Side-chain recognition between a minibinder and a GreA/GreB family elongation factor

A loop proline followed by a pair of glycines is the landmark of this site on the GreA/GreB family elongation factor of Ramlibacter monticola. Its ring offers a nonpolar surface, while the glycines leave the neighboring backbone accessible.

Target sequence: MRAPHSGERKLTELDSVRLRKLTAAGAFPQLADILDDAQLLPSHAIPPDVVTMYARFVIRDLKLQRRQILVVCYPADADPSTGSISVLSPAGMGLIGRTVGALAQWTGPGGEETVAQIEGILFQPEATGDYVT

Starting minibinder, 89 residues: MSENLDKLSEEEKRKLLKERLKKFYNWVKNQIEEFKKKGASKEAMLIALETYFKDFIAYAKGFGKKVFEEFKDTIKDIYEEFEEIINKP

The two are predicted to dock like this:
């Protein structure tokens, strides 16, 4: 048996409250499931190797062996051409709350399957004391 | 993002993007139907629509500027079609 598994997600309590609002009236049931299953932690207790909202992190696409720098953000801030992806996108839902070393999988906008490994966190707001982002 | 387009000719890229656009159209249609079935607000559906199309546009640009420009107006028209569907009473 090889390879890290996806593992359970970790989210700050603050992010969970904000994300839950997006699931109102049954919208985005996948996100609601993620929130229901995640380990919730206070912002000061979140491990520095977790993909939190607005963290900047590196993934490696395992099929193409290409690396990307990404940020998972709220929809209004999304600009996928620059690597800022909405939490509501398949990629954003696949990545949010995962830890360095974990695998994430999603179907891309053209129907292609992506499997990526999270390689590192370049910036995490919580690690720098920004608990309000 | 996981596709290697470097080995395709322009004609092959054009054919592939056309196929992917048809697949994307049907996928968005299904998402909107599911939102309506669950009683999601117009606002939630419009946010979803914008999210999906931003992703597809970024993906389509990866086919090269010349190929993307051929589909740009069609993509825009499809976005507006779904926007109208969502906004109808």
């Amino acid at each position: 048996m090889r390879a890290p598994h996806s593992g359970e997600r970790k989210l700050t309590e603050l992010d969970s409250v904000r994300l839950r609002k997006l699931t109102a009236a049954g919208a985005f049931p996948q996100l609601a499931d993620i929130l229901d299953d995640a380990q919730l932690l206070p912002s000061h207790a979140i491990p520095p190797d977790v993909v939190t909202m607005y963290a900047r992190f590196v993934i490696r696409d395992l099929k193409l062996q290409r690396r990307q720098i990404l940020v998972v953000c709220y929809p209004a801030d999304a600009d996928p051409s620059t690597g800022s992806i909405s939490v509501l996108s398949p990629a954003g839902m696949g990545l949010i709350g995962r830890t360095v070393g974990a695998l994430a999988q999603w179907t891309g906008p053209g129907g292609e399957e992506t499997v990526a490994q999270i390689e590192g966190i370049l910036f995490q707001p919580e690690a720098t004391g920004d608990y309000v982002t | 993002m996981s596709e290697n387009l470097d080995k395709l000719s322009e004609e092959e890229k054009r054919k592939l993007l056309k196929e992917r656009l048809k697949k994307f159209y049907n996928w968005v249609k299904n998402q909107i139907e599911e939102f309506k079935k669950k009683g999601a607000s117009k606002e939630a559906m419009l946010i979803a629509l914008e999210t999906y199309f931003k992703d597809f546009i970024a993906y389509a640009k990866g086919f090269g500027k010349k190929v993307f420009e051929e589909f740009k107006d069609t993509i825009k028209d499809i976005y507006e079609e779904f926007e109208e569907i969502i906004n109808k009473p």

All structures and changes in binding described here come from computation, not measurement.

At the start, the binder's second helix lies across target Phe28, Pro75, Pro80, Leu88 and the landmark Pro109. Its first helix reaches target Phe28 and Gly110, and its N-terminal loop meets target Asp61 and Arg66. Each round mutates the working design, the best binder so far.

The first round changes binder Arg20 to Asp and Ile47 to Tyr. Arg20, in the first helix, hydrogen-bonds to the backbone of target Gly110; Ile47, in the second, rests on target Pro75. The variant is predicted to be far less able to bind. No reliable pose emerges, and either the reversed charge or the bulky ring could be responsible.

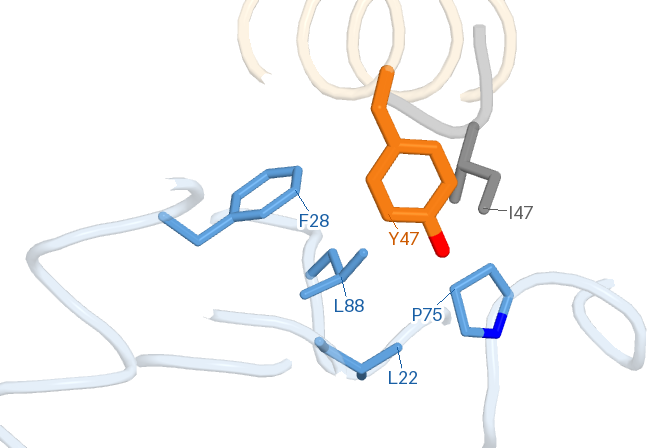
Ile47 to Tyr beside target Leu22, Phe28, Pro75 and Leu88, with the old side chain gray, the new one orange and target residues blue. Only one of the repeated predictions is pictured each time, with dashes for its possible hydrogen bonds; some don't hold up in repeat predictions, and the text doesn't count them.

Ser2 to Lys and Ala40 to Met alter binder loop residues that respectively hydrogen-bond to target Asp61 and graze target Ala25. With these mutations, the modelled association deteriorates sharply. The binder's placement becomes uncertain, so contacts cannot explain the loss.

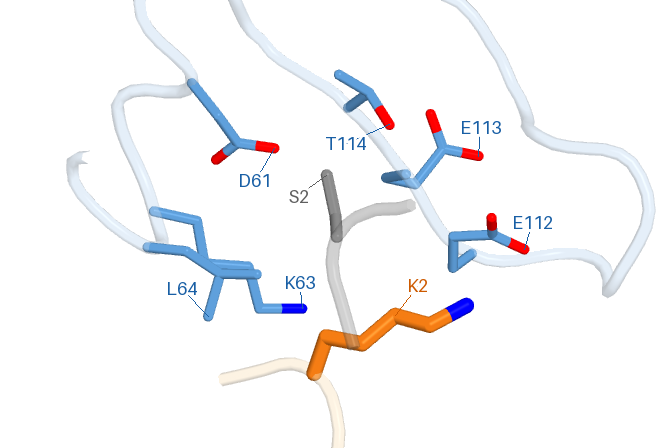
Ser2 to Lys, laid onto the earlier pose, near target Asp61, Lys63 and Glu112.

Ala44 to Gln lengthens a second-helix residue that only brushes target Ala27 and Phe28. The computed result is a gain in affinity, and Gln44 enters the working design. Its amide hydrogen-bonds to the backbone of target Leu22 and Ala24, probably helping by reaching polar groups that a methyl cannot engage.

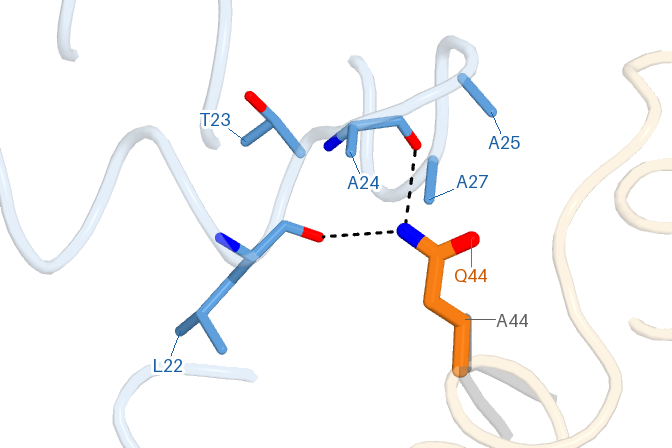
Ala44 to Gln beside target Leu22, Ala24 and Ala27.

The next round combines Phe24 to Pro, in the first helix at the edge of target Pro109, with Ala58 to Val, in the second against target Pro80. Predicted affinity moves steeply downward. Pro24 has no lasting target contact, while Val58 meets target Pro80 and Ser81. Proline may disrupt the helix, although its effect is not isolated.

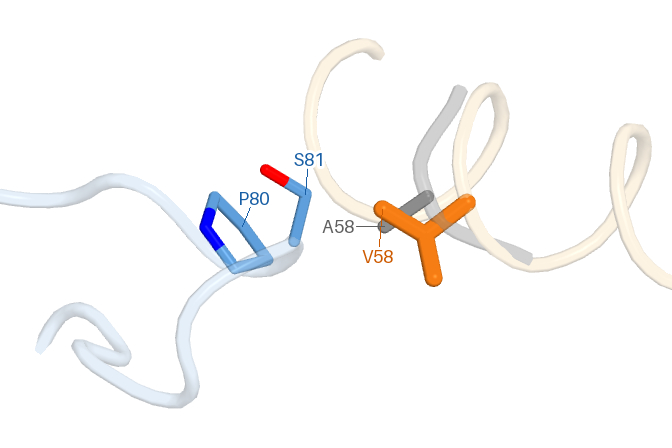
Ala58 to Val beside target Pro80 and Ser81.

Arg20 to Tyr, made alone, replaces the side chain bonded to the backbone of target Gly110. Carrying it, the binder is expected to bind far worse than the working design. Tyrosine still lies against Gly110 but lacks the hydrogen bond, and binder Ser2 loses its bond to target Asp61. A flexible, positive side chain may better suit this loop, with its open carbonyls and acidic Glu112.

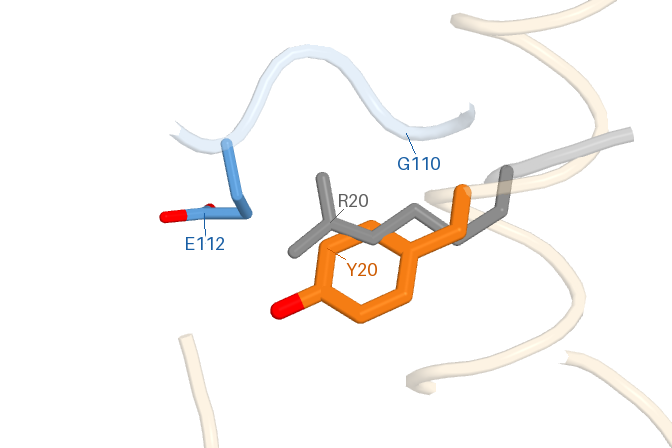
Arg20 to Tyr beside target Gly110 and Glu112.

Gln44 to Trp and Lys54 to Ala both fall in the second helix. Gln44 bonds to the target backbone at Leu22 and Ala24; Lys54 does so at Ala78 and also touches Pro80. The pair is predicted to leave the binder much less able to bind. No dependable pose results, but removing backbone bonds at separate points along the helix is a plausible cause.

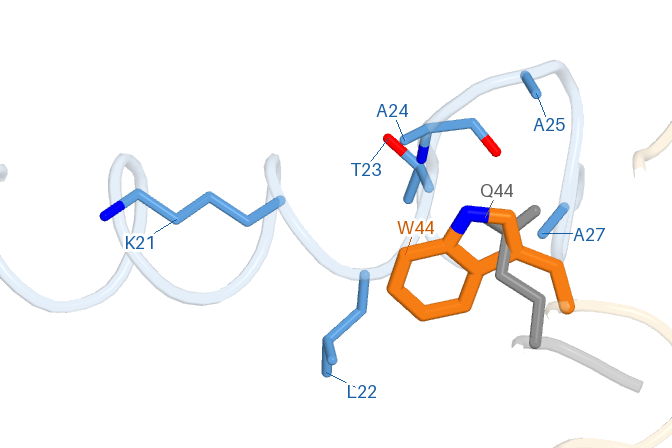
Gln44 to Trp beside target Lys21, Leu22 and Ala24.

In the N-terminal loop, Ser2 to Asn accompanies Glu3 to Phe. Ser2 hydrogen-bonds to target Asp61 and Thr114, and Glu3 sits against the like-charged target Glu112. The modelled association seems to hold, and the working design stays as it is. Asn2 touches target Lys63 and Phe3 skims Leu64. Relieved repulsion may offset the lost bonds, or these positions may contribute little.

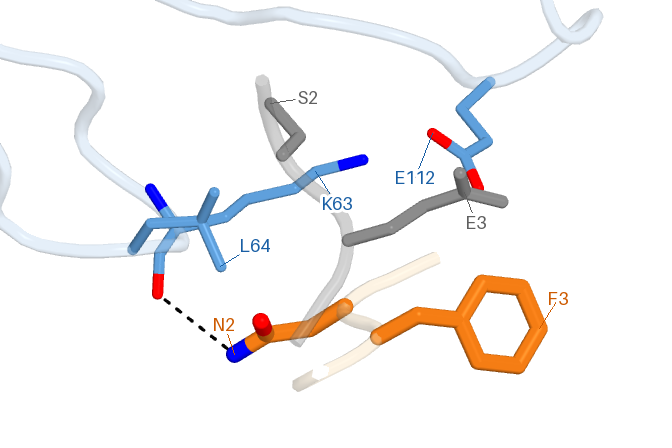
Ser2 to Asn and Glu3 to Phe, with the old binder laid onto the new pose, near target Lys63, Leu64 and Glu112.

Gln44 to Asp exchanges the amide bonded to target Leu22 and Ala24, while Phe56 to Leu exchanges a second-helix ring lying on target Pro109. The calculation gives a large loss in affinity. The complex has no trustworthy geometry. Aspartate is shorter and cannot donate hydrogen bonds to backbone carbonyls, though the missing ring may also matter.

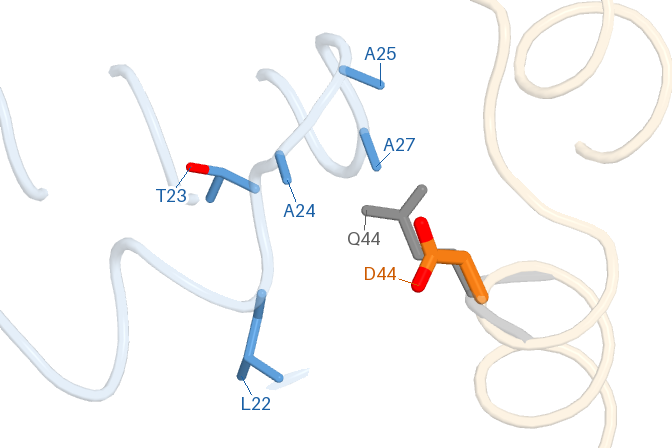
Gln44 to Asp, laid onto the earlier pose, near target Leu22, Thr23 and Ala24.

Phe35 to Ile changes a first-helix residue resting on target Ala27 and Phe28. Predicted affinity hardly moves, and the mutation is not kept. Ile35 makes no persistent target contact, while binder Trp27 gains one with target Pro90. The ring at position 35 therefore appears dispensable.

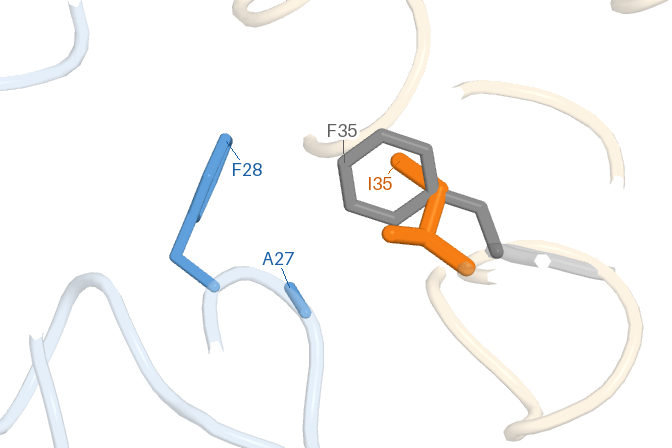
Phe35 to Ile beside target Ala27 and Phe28.

Phe35 to Met revisits that contact with target Ala27 and Phe28, together with Phe53 to Val at a second-helix position lacking a regular target partner. The variant is expected to bind better than the working design, and both mutations are kept. Met35 lies against target Phe28, Val53 still has no partner, and binder Trp27 meets target Pro90. That last contact also appears with Ile35 without benefit, so the contacts leave the gain unexplained.

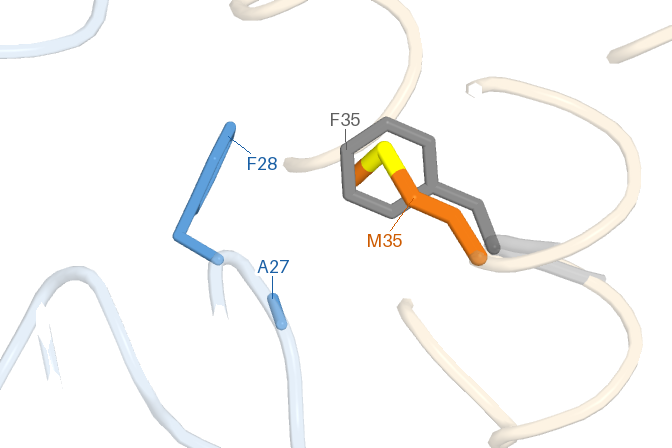
Phe35 to Met beside target Ala27 and Phe28.

Tyr52 to Ile and Asp55 to Asn alter the middle of the second helix, where Tyr52 lightly touches target Phe28 and Leu88 and Asp55 lies against Pro109. The variant is predicted to be far less able to bind. It cannot be placed with confidence, and the costs of losing the ring and the charge cannot be separated.

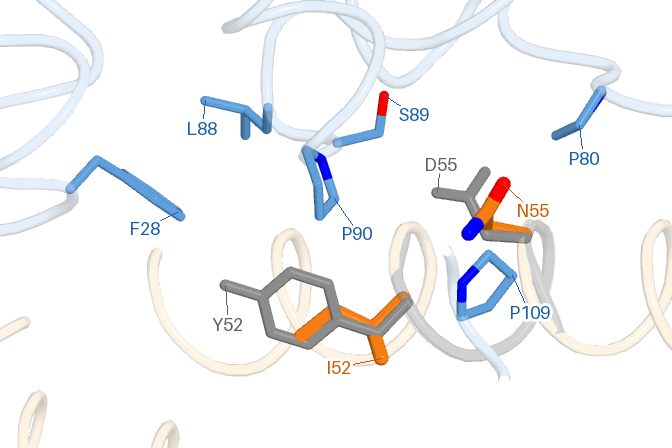
Tyr52 to Ile and Asp55 to Asn, laid onto the earlier pose, near target Phe28, Leu88 and Pro109.

Trp27 to Phe and Ile47 to Val trim a side chain in each helix, touching target Pro90 and Pro75 respectively. With this pair, the modelled association improves, and both join the working design. Phe27 now meets target Pro109 and Val47 retains Pro75. Binder Arg20 adds a bond to the backbone of target Gly111 and touches Glu112, which binder Glu3 leaves, while binder Lys23 reaches target Gly110. The smaller side chains may together let the first helix settle against this loop.

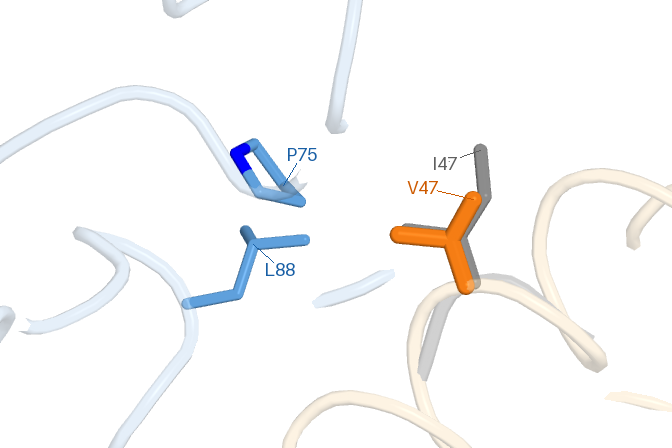
Ile47 to Val beside target Pro75 and Leu88.

Ala48 to Gly removes a second-helix methyl group that rests on target Phe28. The computed result is essentially no change in affinity, and alanine stays. Glycine only grazes the ring, suggesting that this small contact contributes little.

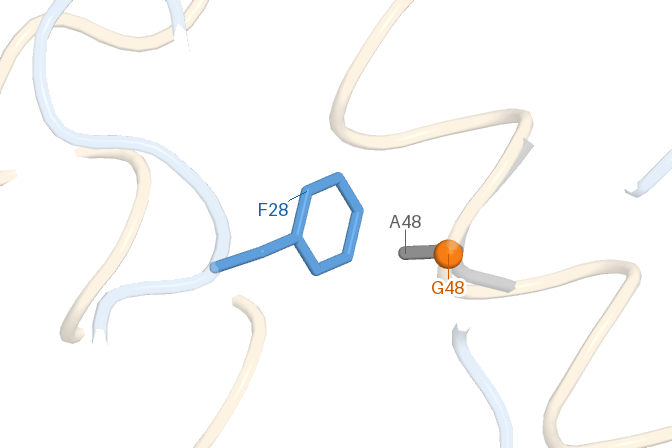
Ala48 to Gly beside target Phe28.

Phe24 to Met and Tyr59 to Ala replace binder rings lying on target Pro109 and Glu112 respectively. Predicted affinity stays about level, and neither is adopted. Met24 keeps the Pro109 contact and adds a hydrogen bond between their backbones, while Ala59 scarcely reaches Glu112. Binder Arg20 loses its backbone bonds but leans on target Gly110, so gains and losses may cancel.

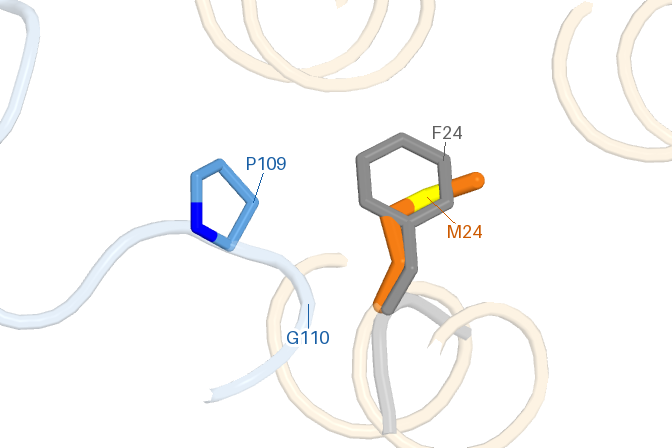
Phe24 to Met beside target Pro109 and Gly110.

Glu3 to Tyr changes a loop residue now brushing target Leu64, and Asp55 to Met changes a neighbor of target Pro109. Carrying both, the binder is expected to bind worse than the working design. Tyr3 remains peripheral, whereas Met55 contacts target Pro80, Ile85 and Ser89 instead of Pro109. Leaving Pro109 may cost more than the new packing returns, though either mutation could contribute.

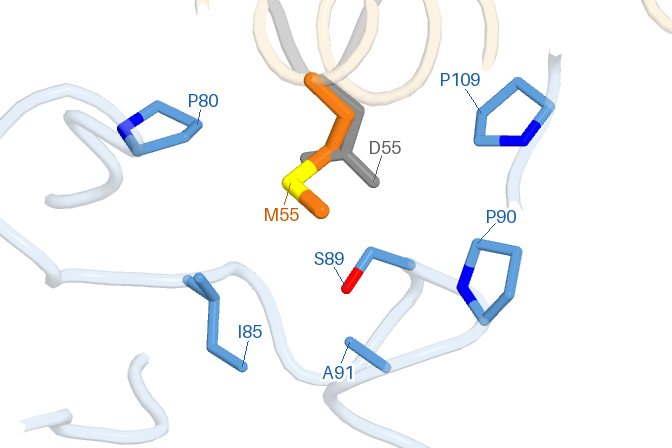
Asp55 to Met among target Pro80, Ile85, Ser89 and Pro109.

Tyr52 to Met, alone, replaces the ring that skirts target Phe28, Leu88 and Pro109. It is predicted to leave the binder less able to bind. Met52 grazes only Pro109, and binder Gln44 loses its bond to target Leu22. The broad ring may help position the helix despite its light contacts.

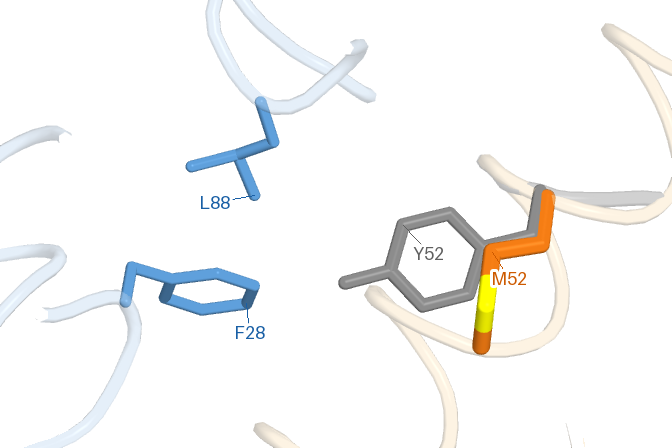
Tyr52 to Met beside target Phe28 and Leu88.

Thr51 to Ser takes a methyl group from a second-helix residue seated on target Leu88 and Ser89. The modelled association deteriorates greatly. Serine hydrogen-bonds to target Ser86 but gives up that seat, suggesting that threonine's close fit is worth more than the new bond.

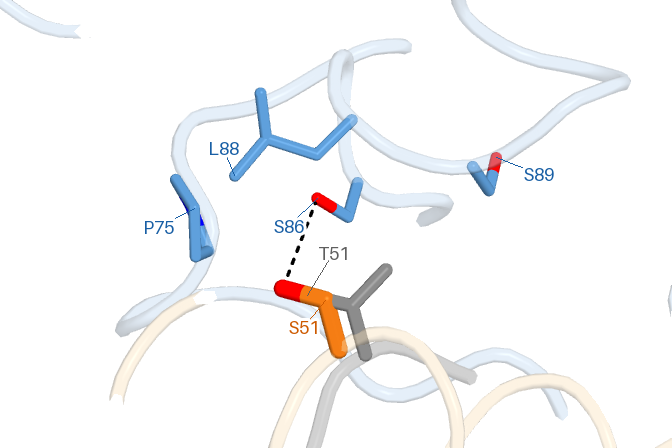
Thr51 to Ser beside target Pro75, Ser86, Leu88 and Ser89.

Lys23 to Ser and Ala58 to Trp change binder residues touching target Gly110 and Pro80 respectively. The calculation gives a loss in affinity. Both contacts persist and Trp58 adds target Ser81, so the contacts offer no clear explanation.

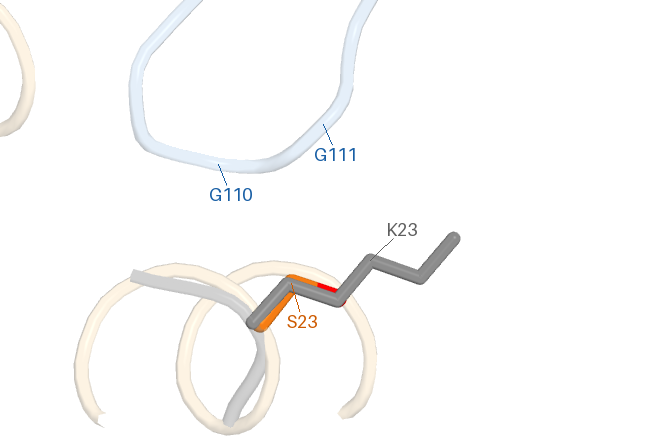
Lys23 to Ser beside target Gly110 and Gly111.

The best design overall carries Trp27 to Phe, Phe35 to Met, Ala44 to Gln, Ile47 to Val and Phe53 to Val. It is predicted to bind far better than the starting design, with a confidently modelled interface.

Final sequence: MSENLDKLSEEEKRKLLKERLKKFYNFVKNQIEEMKKKGASKEQMLVALETYVKDFIAYAKGFGKKVFEEFKDTIKDIYEEFEEIINKP

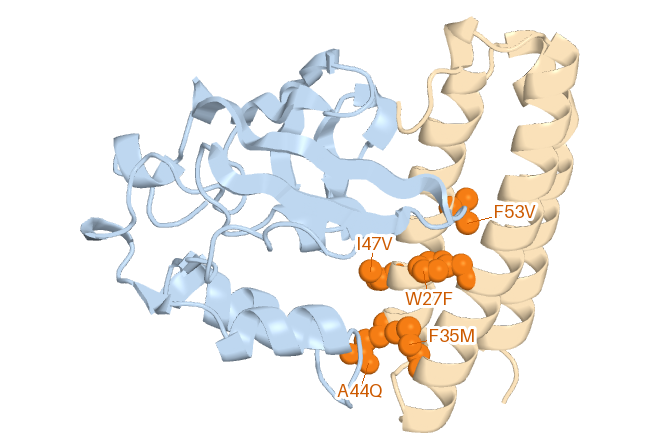
The whole final complex, with the target pale blue, the binder pale orange and side chains that differ from the start as orange spheres.

The predictions favor a binder that offers hydrogen-bond donors to the target's exposed backbone and fits closely against its nonpolar patches. The clearest preferences are for Gln44 at target Leu22 and Ala24, Arg20 by the target loop from Gly110 to Glu112, Thr51 on target Leu88 and Ser89, and the aromatic Tyr52 beside it. Phe27 on target Pro109 and Val47 on target Pro75 are favored as a pair, as are Met35 and Val53. Binder positions 2, 3, 35, 48 and 59 appear more tolerant.

The predictions disfavor replacing Arg20 with an aromatic residue, shrinking Thr51 or removing the ring of Tyr52. On the weaker evidence of paired mutations, they also discourage acids at positions 20 and 44, bulky rings at 44, 47 and 58, replacing Asp55, and proline within the first helix. An added contact alone does not assure better predicted binding.